# Review of a minibinder against a cytosolic protein from Bacillus

The target was a cytosolic protein from Bacillus, or possibly one domain of it.

Target sequence: MTLGQKFKRFMSNHTETSDEHLLPELKSHYYNSTNAQVFQALEAMLFGHASYQVTSVSAERGEISANITMPKKAFLVATVISIRPFETAVDFNVTTETALPTDFGYSEKTVFSLYDELDKQLPRIDRS

Starting binder sequence: SDKEARAYVRAIFRAHGMSAEFISERLVDLLMELARDPEYREKLREAFSKNEKLKELFERFLKALD

Structure prediction before any mutation:
């Protein structure tokens, strides 16, 4: 990463994942599971966590949104996308509620924690 | 000193409300690296200028870094 890219990463209150993400650790995770299986695991994870307050669930869109209440307030959108019956991705989009131009890595750490937990629940595919 | 500067970085993170488990050495190293560059140092100074506590901690951090 260039110094400018490192600065942009630090000076952010928002983290999202994608297949094209420059950082390997923020590329989308894929699972050897159906859309329904992944969505159910994601739903159970978010409803089961005391710090998360689910605000919207749409199985049709493959989307769940939630407020994160602690340790720092944030907004989460999780998206489930299948490209094949047993090749299903999850993407996360986390925005920290702060008046500062940086959240000191909070949204990024939150994404890593969500993936760590989801990877324990579902059979992850390596798409390198 | 590096040790003293790192302590101020951690103080900046805690003043923002980050718990100790969210403060990684990677983030500390990143802020140290950015602050050593004159251009990004000034951008950081500007970004922290709106919060008086963070502004003060950042200036102390820079003194320790130099």
């Amino acid at each position: 990463m260039t110094l400018g890219q490192k600065f942009k990463r630090f000076m952010s209150n928002h983290t999202e994942t994608s297949d094209e993400h420059l950082l390997p650790e923020l590329k989308s995770h894929y699972y050897n599971s159906t859309n329904a299986q992944v969505f159910q695991a994601l739903e159970a994870m978010l409803f089961g966590h005391a710090s998360y307050q689910v605000t919207s669930v749409s199985a049709e869109r493959g989307e769940i949104s939630a407020n994160i209440t602690m340790p720092k307030k944030a907004f989460l959108v999780a998206t489930v996308i299948s490209i094949r019956p047993f090749e299903t991705a999850v993407d996360f989009n986390v925005t920290t509620e702060t008046a500062l131009p940086t959240d000191f890595g909070y949204s990024e750490k939150t994404v890593f924690s969500l993936y760590d937990e989801l990877d324990k629940q579902l059979p992850r595919i390596d798409r390198s | 000193s590096d040790k003293e500067a790192r302590a101020y970085v951690r103080a900046i993170f805690r003043a923002h409300g980050m718990s100790a488990e969210f403060i990684s050495e990677r983030l500390v190293d990143l802020l140290m690296e950015l602050a050593r560059d004159p251009e990004y140092r000034e951008k950081l100074r500007e970004a922290f200028s709106k919060n008086e506590k963070l502004k003060e901690l950042f200036e102390r951090f820079l003194k320790a870094l130099d």

All structures and binding changes described here were computed predictions, not laboratory measurements.

1. Under L30->K, the predicted affinity of the binder moved downward. L30, in the binder's second helix, had rested against target K6 and F10, and with lysine there the complex could not be modelled with confidence. The mutation probably cost F10 a hydrophobic partner while bringing a positive charge close to that of K6.

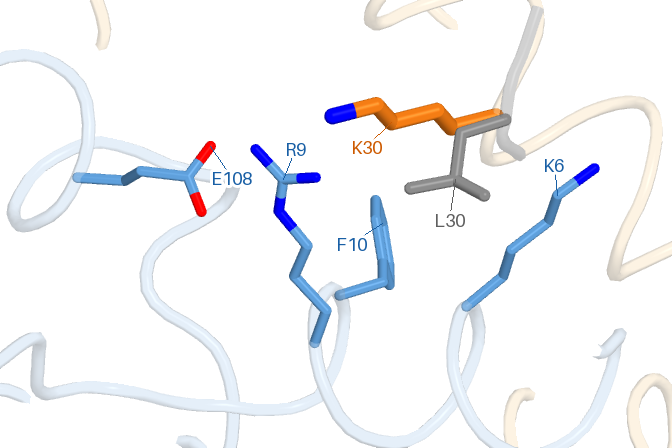
Binder mutation L30->K, with the old side chain in gray, the new one in orange and target K6, R9, F10 and E108 in blue. Only one of the repeated predictions is pictured each time, with dashes for its possible hydrogen bonds; the text goes by what most predictions agree on, which may be fewer bonds.

2. Predicted binding strength for the N51->Q candidate seemed level with that of the parent sequence. N51, in a binder loop, only grazed target L100. The longer glutamine made fuller contact with it, and binder M18 picked up target Y106, but these additions brought no evident benefit. The mutation was not kept.

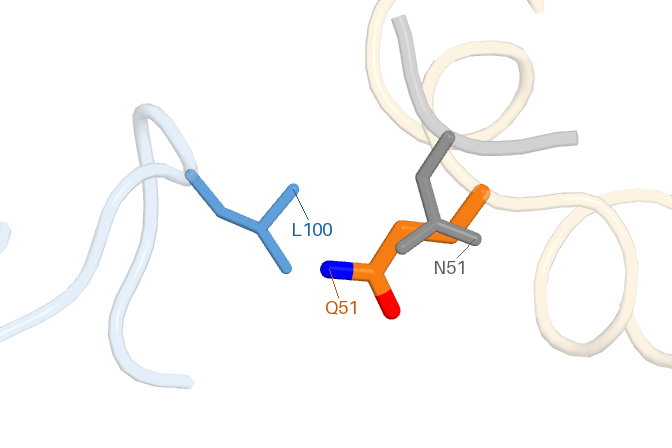
Binder mutation N51->Q beside target L100.

3. The computed outcome of H16->L for engagement of the target was a loss. H16, in the binder's first helix, had made a backbone hydrogen bond to target K72 and lain against K72, L100, D103 and F104. The leucine candidate had no reliable placement on the target. This site mixes charged and hydrophobic groups, and may suit a flat, polar ring better than a branched hydrocarbon.

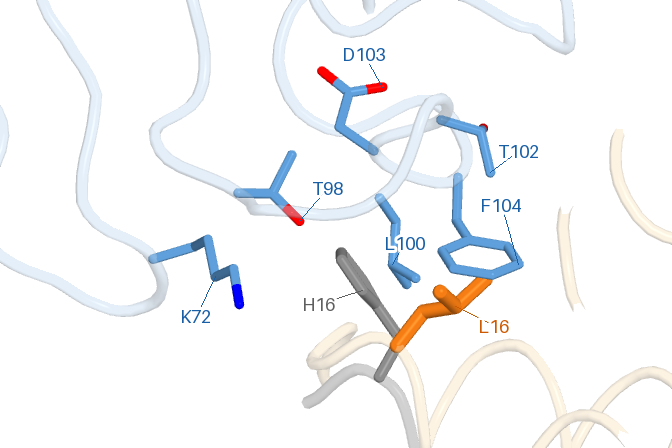
H16->L laid onto the parent's pose, among target K72, T98, L100, T102, D103 and F104.

4. Benchmarked against the parent sequence, the H16->M candidate ranked lower for predicted binding. Methionine is more flexible than leucine, yet it too left the binding mode uncertain. The two results suggested that hydrophobic bulk could not replace the shape or polarity of histidine beside target K72 and D103.

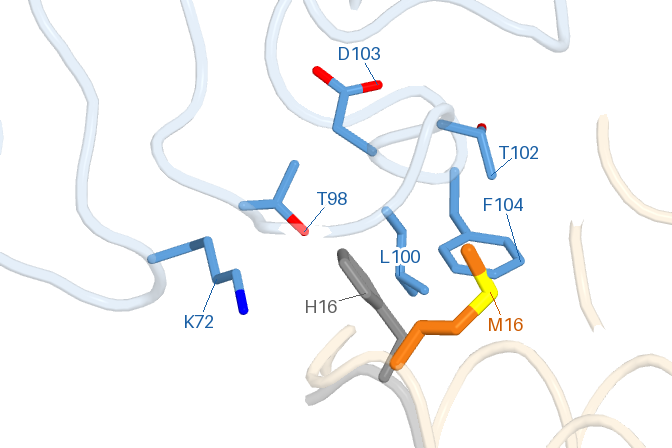
H16->M superimposed on the parent's pose, with target K72, L100, D103 and F104 nearby.

5. Under L30->F, the modelled affinity fell. Phenylalanine preserved the hydrophobic character of the binder position facing target K6 and F10, but no trustworthy complex emerged. Since lysine had also done worse, the site appeared to favor a nonpolar side chain of about leucine's size and shape.

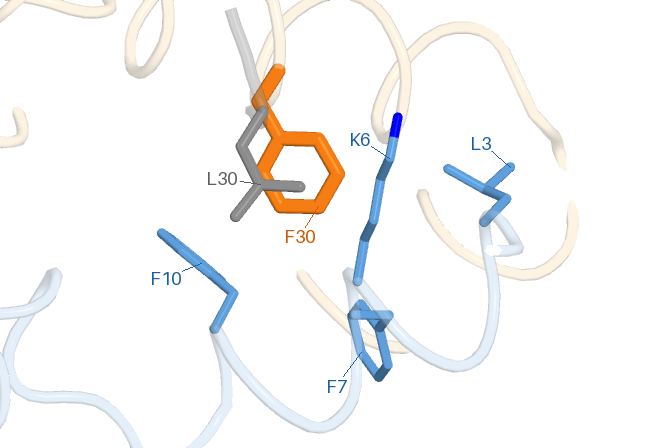
Binder mutation L30->F with target L3, K6, F7 and F10.

6. Predicted binding strength for the Y40->Q candidate seemed lower than for the parent sequence. Y40, in the binder's third helix, had covered target L3, G4 and F7, whereas the position of the glutamine candidate could not be established. Glycine leaves a shallow spot on a helix, and a broad aromatic ring plausibly covered it and its hydrophobic neighbors better than a slender amide could.

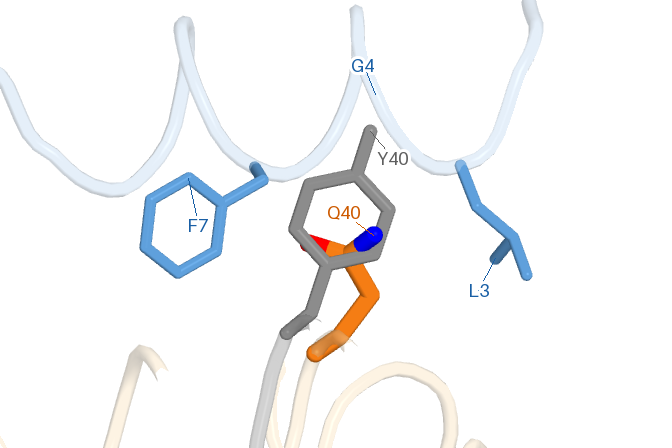
Binder mutation Y40->Q opposite target L3, G4 and F7.

7. The predicted outcome of M18->L for engagement of the target was a large improvement. In the loop after the binder's first helix, methionine had contacted target F104, while leucine lay against target Y106. Elsewhere, binder L27 gained target F10, binder L30 gained target R9, and binder F22 lost target K109. The less flexible, still hydrophobic leucine may have seated the loop and the following helix more favorably. This candidate became the parent sequence.

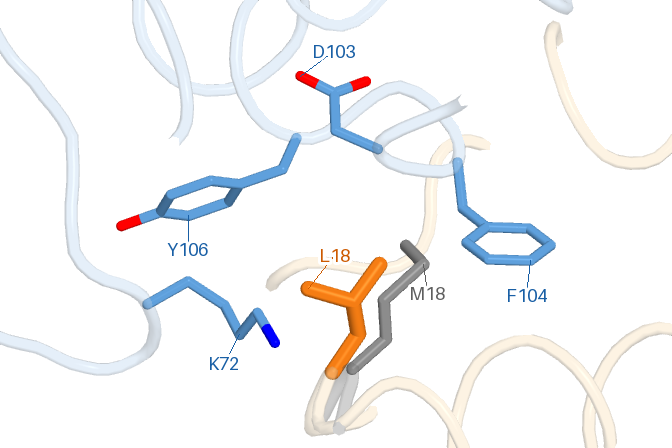
Binder mutation M18->L among target K72, D103, F104 and Y106.

8. Benchmarked against the new parent sequence, the L31->Y candidate ranked far lower for predicted binding. Both residues touched target F10 from the binder's second helix, but the surroundings changed. Binder R26 lost its salt bridge to target E25, and binder L27 lost target F10 and F104. New contacts from binder L18, F22 and Y40 to target F104, K109 and G4, respectively, did not compensate. The larger ring probably displaced the second helix.

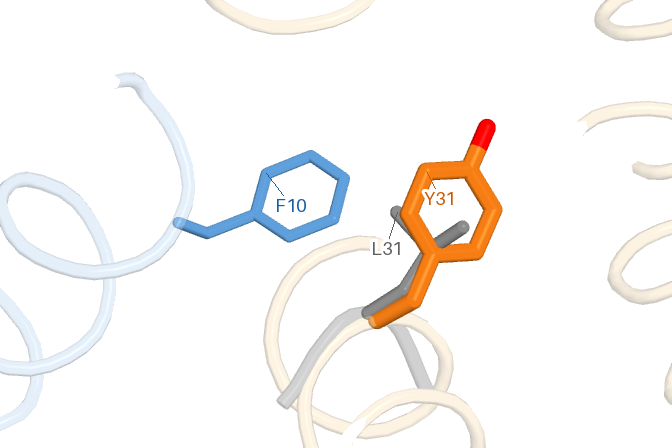
Binder mutation L31->Y next to target F10.

9. Under F13->Y, the expected affinity dropped sharply. This residue in the binder's first helix contacted target F104 before and after, and the only difference was an added contact between binder Y40 and target G4. The contacts did not explain the loss. One possibility was that the new hydroxyl sat in a nonpolar space without a hydrogen-bond partner.

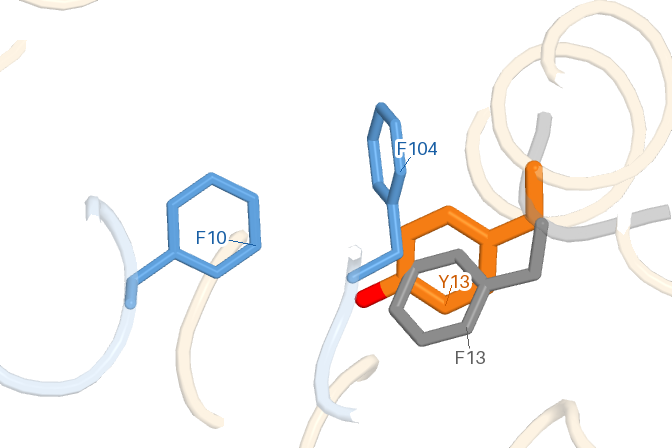
Binder mutation F13->Y with target F10 and F104.

10. Modelled binding strength for the L44->E candidate seemed far below that of the parent sequence. L44, in the binder's third helix, had nestled against target F7 and F10, and the glutamate candidate could not be placed reliably. Burying a carboxylate against phenylalanines strips it of water without supplying a countercharge, which likely accounted for the result.

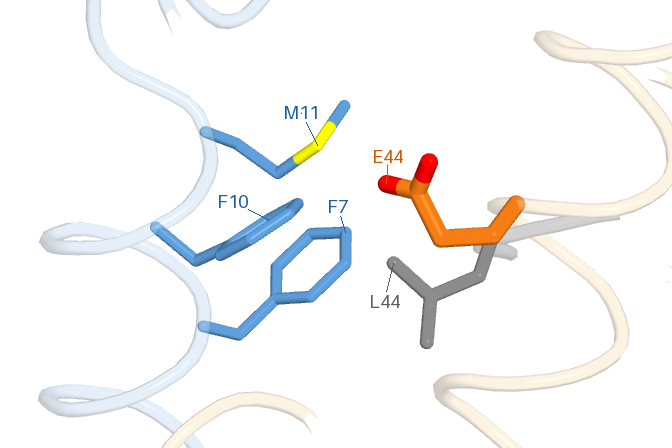
L44->E laid onto the parent's pose, facing target F7, F10 and M11.

11. The computed outcome of L44->F for engagement of the target was an improvement. Phenylalanine retained target F7 and F10 and also reached M11. Binder L34, D37 and A47 gave up contacts with target F10, L3 and M11, respectively. Taken with the glutamate result, this suggested a hydrophobic patch with room for an aromatic ring, whose fit outweighed the neighboring losses. The mutation joined M18->L in the parent sequence.

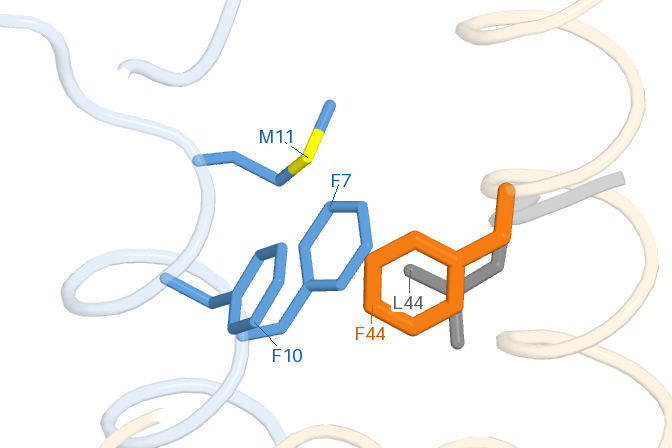
Binder mutation L44->F with target F7, F10 and M11.

12. Set against the updated parent sequence, the F13->S candidate ranked lower for predicted binding. Binder F13 by now touched both target F10 and F104, and serine kept only F104. Binder H16 exchanged its packing against target K72 and D103 for L100, and binder E33 lost target L3, while binder L18 gained target K72 and binder I23 gained target F104. Removing the ring probably left a gap around which the interface shifted. Alongside the tyrosine result, this pointed to a need for a large, wholly nonpolar side chain.

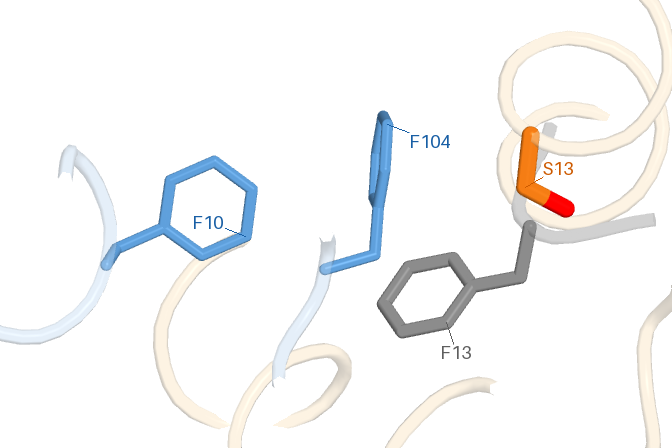
Binder mutation F13->S near target F10 and F104.

13. Under L18->E, the predicted affinity moved steeply downward. Leucine had leaned on target Y106, whereas glutamate only brushed Y106 and K72. Binder F22 left target P71 for K109, where it made a backbone hydrogen bond, and binder L30 gained target F10. The loop seemed to depend on a well-fitted hydrophobic anchor, and the nearby positive charge of target K72 was apparently not enough to make an acid useful.

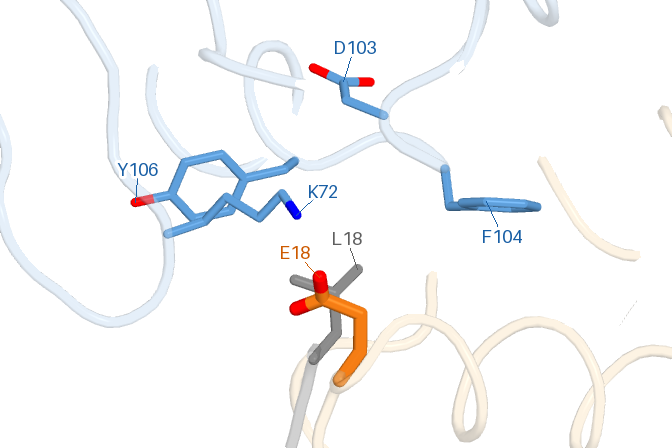
Binder mutation L18->E among target K72, D103, F104 and Y106.

14. Computed binding strength for the E21->W candidate seemed lower than for the parent sequence. E21, in a binder loop, had only marginal contact with target K109, while tryptophan at this position made a backbone hydrogen bond to it. That change did not account for the decline. Losing a negative charge near the lysine or exposing a large ring to solvent may have contributed.

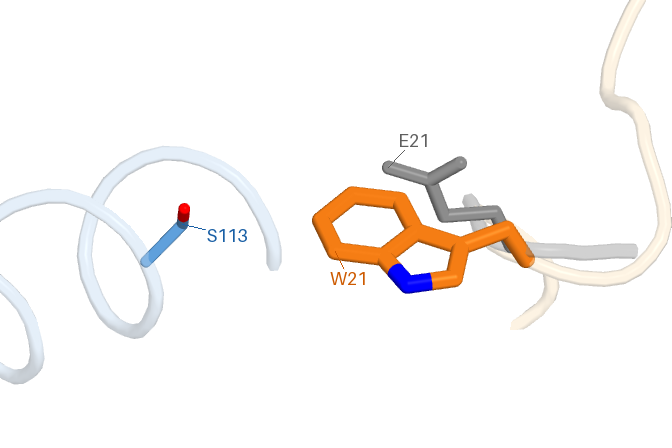
Binder mutation E21->W shown with target S113.

15. The modelled outcome of Y40->I for engagement of the target was a loss. Isoleucine preserved contact with target L3 and F7 but could not make tyrosine's hydrogen bond to the backbone of target G4. Binder I23 also lost a backbone hydrogen bond to target K109, and binder L27 and L30 lost target F104 and R9, respectively. A new salt bridge from binder R26 to target E108, and contacts from binder L30 and D37 to target F10 and L3, did not make up the difference. As neither glutamine nor isoleucine matched tyrosine, its combination of ring and hydroxyl probably mattered.

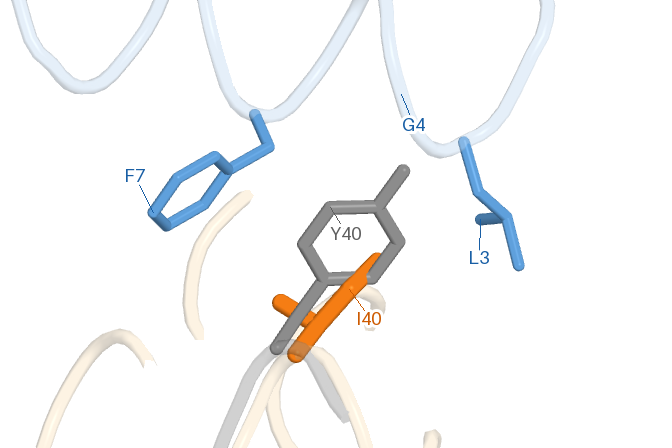
Binder mutation Y40->I opposite target L3, G4 and F7.

16. Benchmarked against the parent sequence, the L27->F candidate ranked far higher for predicted binding. L27, in the binder's second helix, had contacted target F10, F104 and G105. Phenylalanine held these and extended to target R9 and E108. Binder R26 gained target F112 and binder L30 gained target F10, while binder F22 lost target Y106 and binder I23 lost its backbone hydrogen bond to target K109. The ring likely filled space left open by G105, beside the target's own aromatic rings. The mutation was carried into the parent sequence.

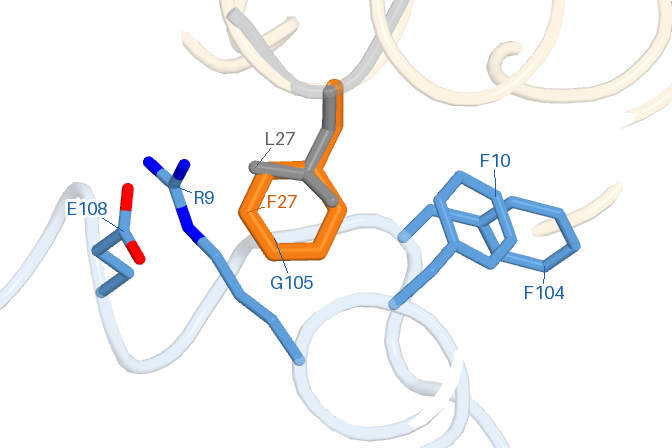
Binder mutation L27->F with target R9, F10, F104, G105 and E108.

17. Under F27->Q, the predicted affinity fell a long way. Glutamine still touched target F10, F104 and G105 but no longer reached R9 or E108, and binder R26 lost its packing against target E25 and F112. Like leucine, glutamine probably filled the site less completely than the ring did, and it also put a polar amide against aromatic side chains. The binder kept F27.

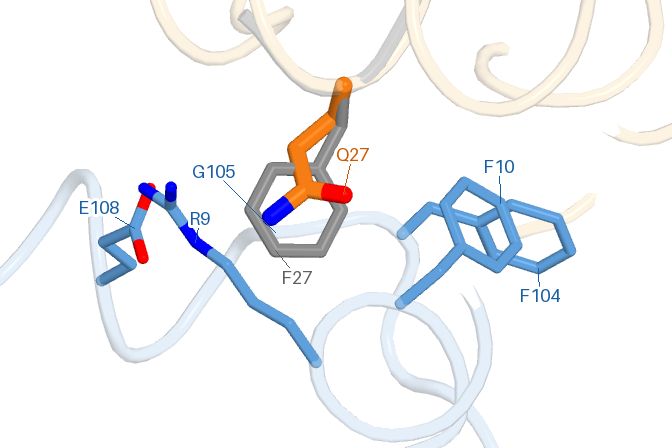
Binder mutation F27->Q with target R9, F10, F104, G105 and E108.

The best design overall was M18->L + L27->F + L44->F, which ranked far above the starting binder for predicted binding and had a confidently modelled interface.

Final binder sequence: SDKEARAYVRAIFRAHGLSAEFISERFVDLLMELARDPEYREKFREAFSKNEKLKELFERFLKALD

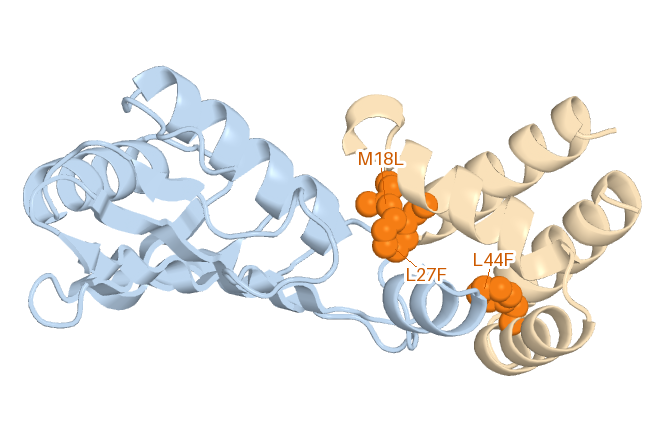
The whole final complex, with the target in pale blue, the binder in pale orange and the side chains changed by M18->L + L27->F + L44->F as orange spheres.

The predictions favored a binder that covered the target's aromatic surface, formed by F7, F10, F104 and Y106, with closely fitted hydrophobic side chains. Phenylalanine did best at binder position 27, against target F10, F104 and G105, at position 44, against target F7, F10 and M11, and at position 13, against target F10 and F104. Leucine did best at binder position 18, against target Y106, and at positions 30 and 31, beside target F10. Around this core, the predictions favored keeping two polar rings on the binder: H16 next to target K72 and D103, and Y40 with its hydrogen bond to the backbone of target G4. Salt bridges from binder R26 and E33 to target E25 and K6 were also present in the final model, though neither binder residue was mutated.

The predictions disfavored charge at binder positions 18, 30 and 44, polar groups at 13 and 27, and non-aromatic replacements at 16 and 40. Added bulk helped only where there appeared to be room, as at binder positions 27 and 44, and lowered predicted binding at 30 and 31. The mutations tried at the binder's peripheral loop positions, 21 and 51, added contacts without any predicted gain.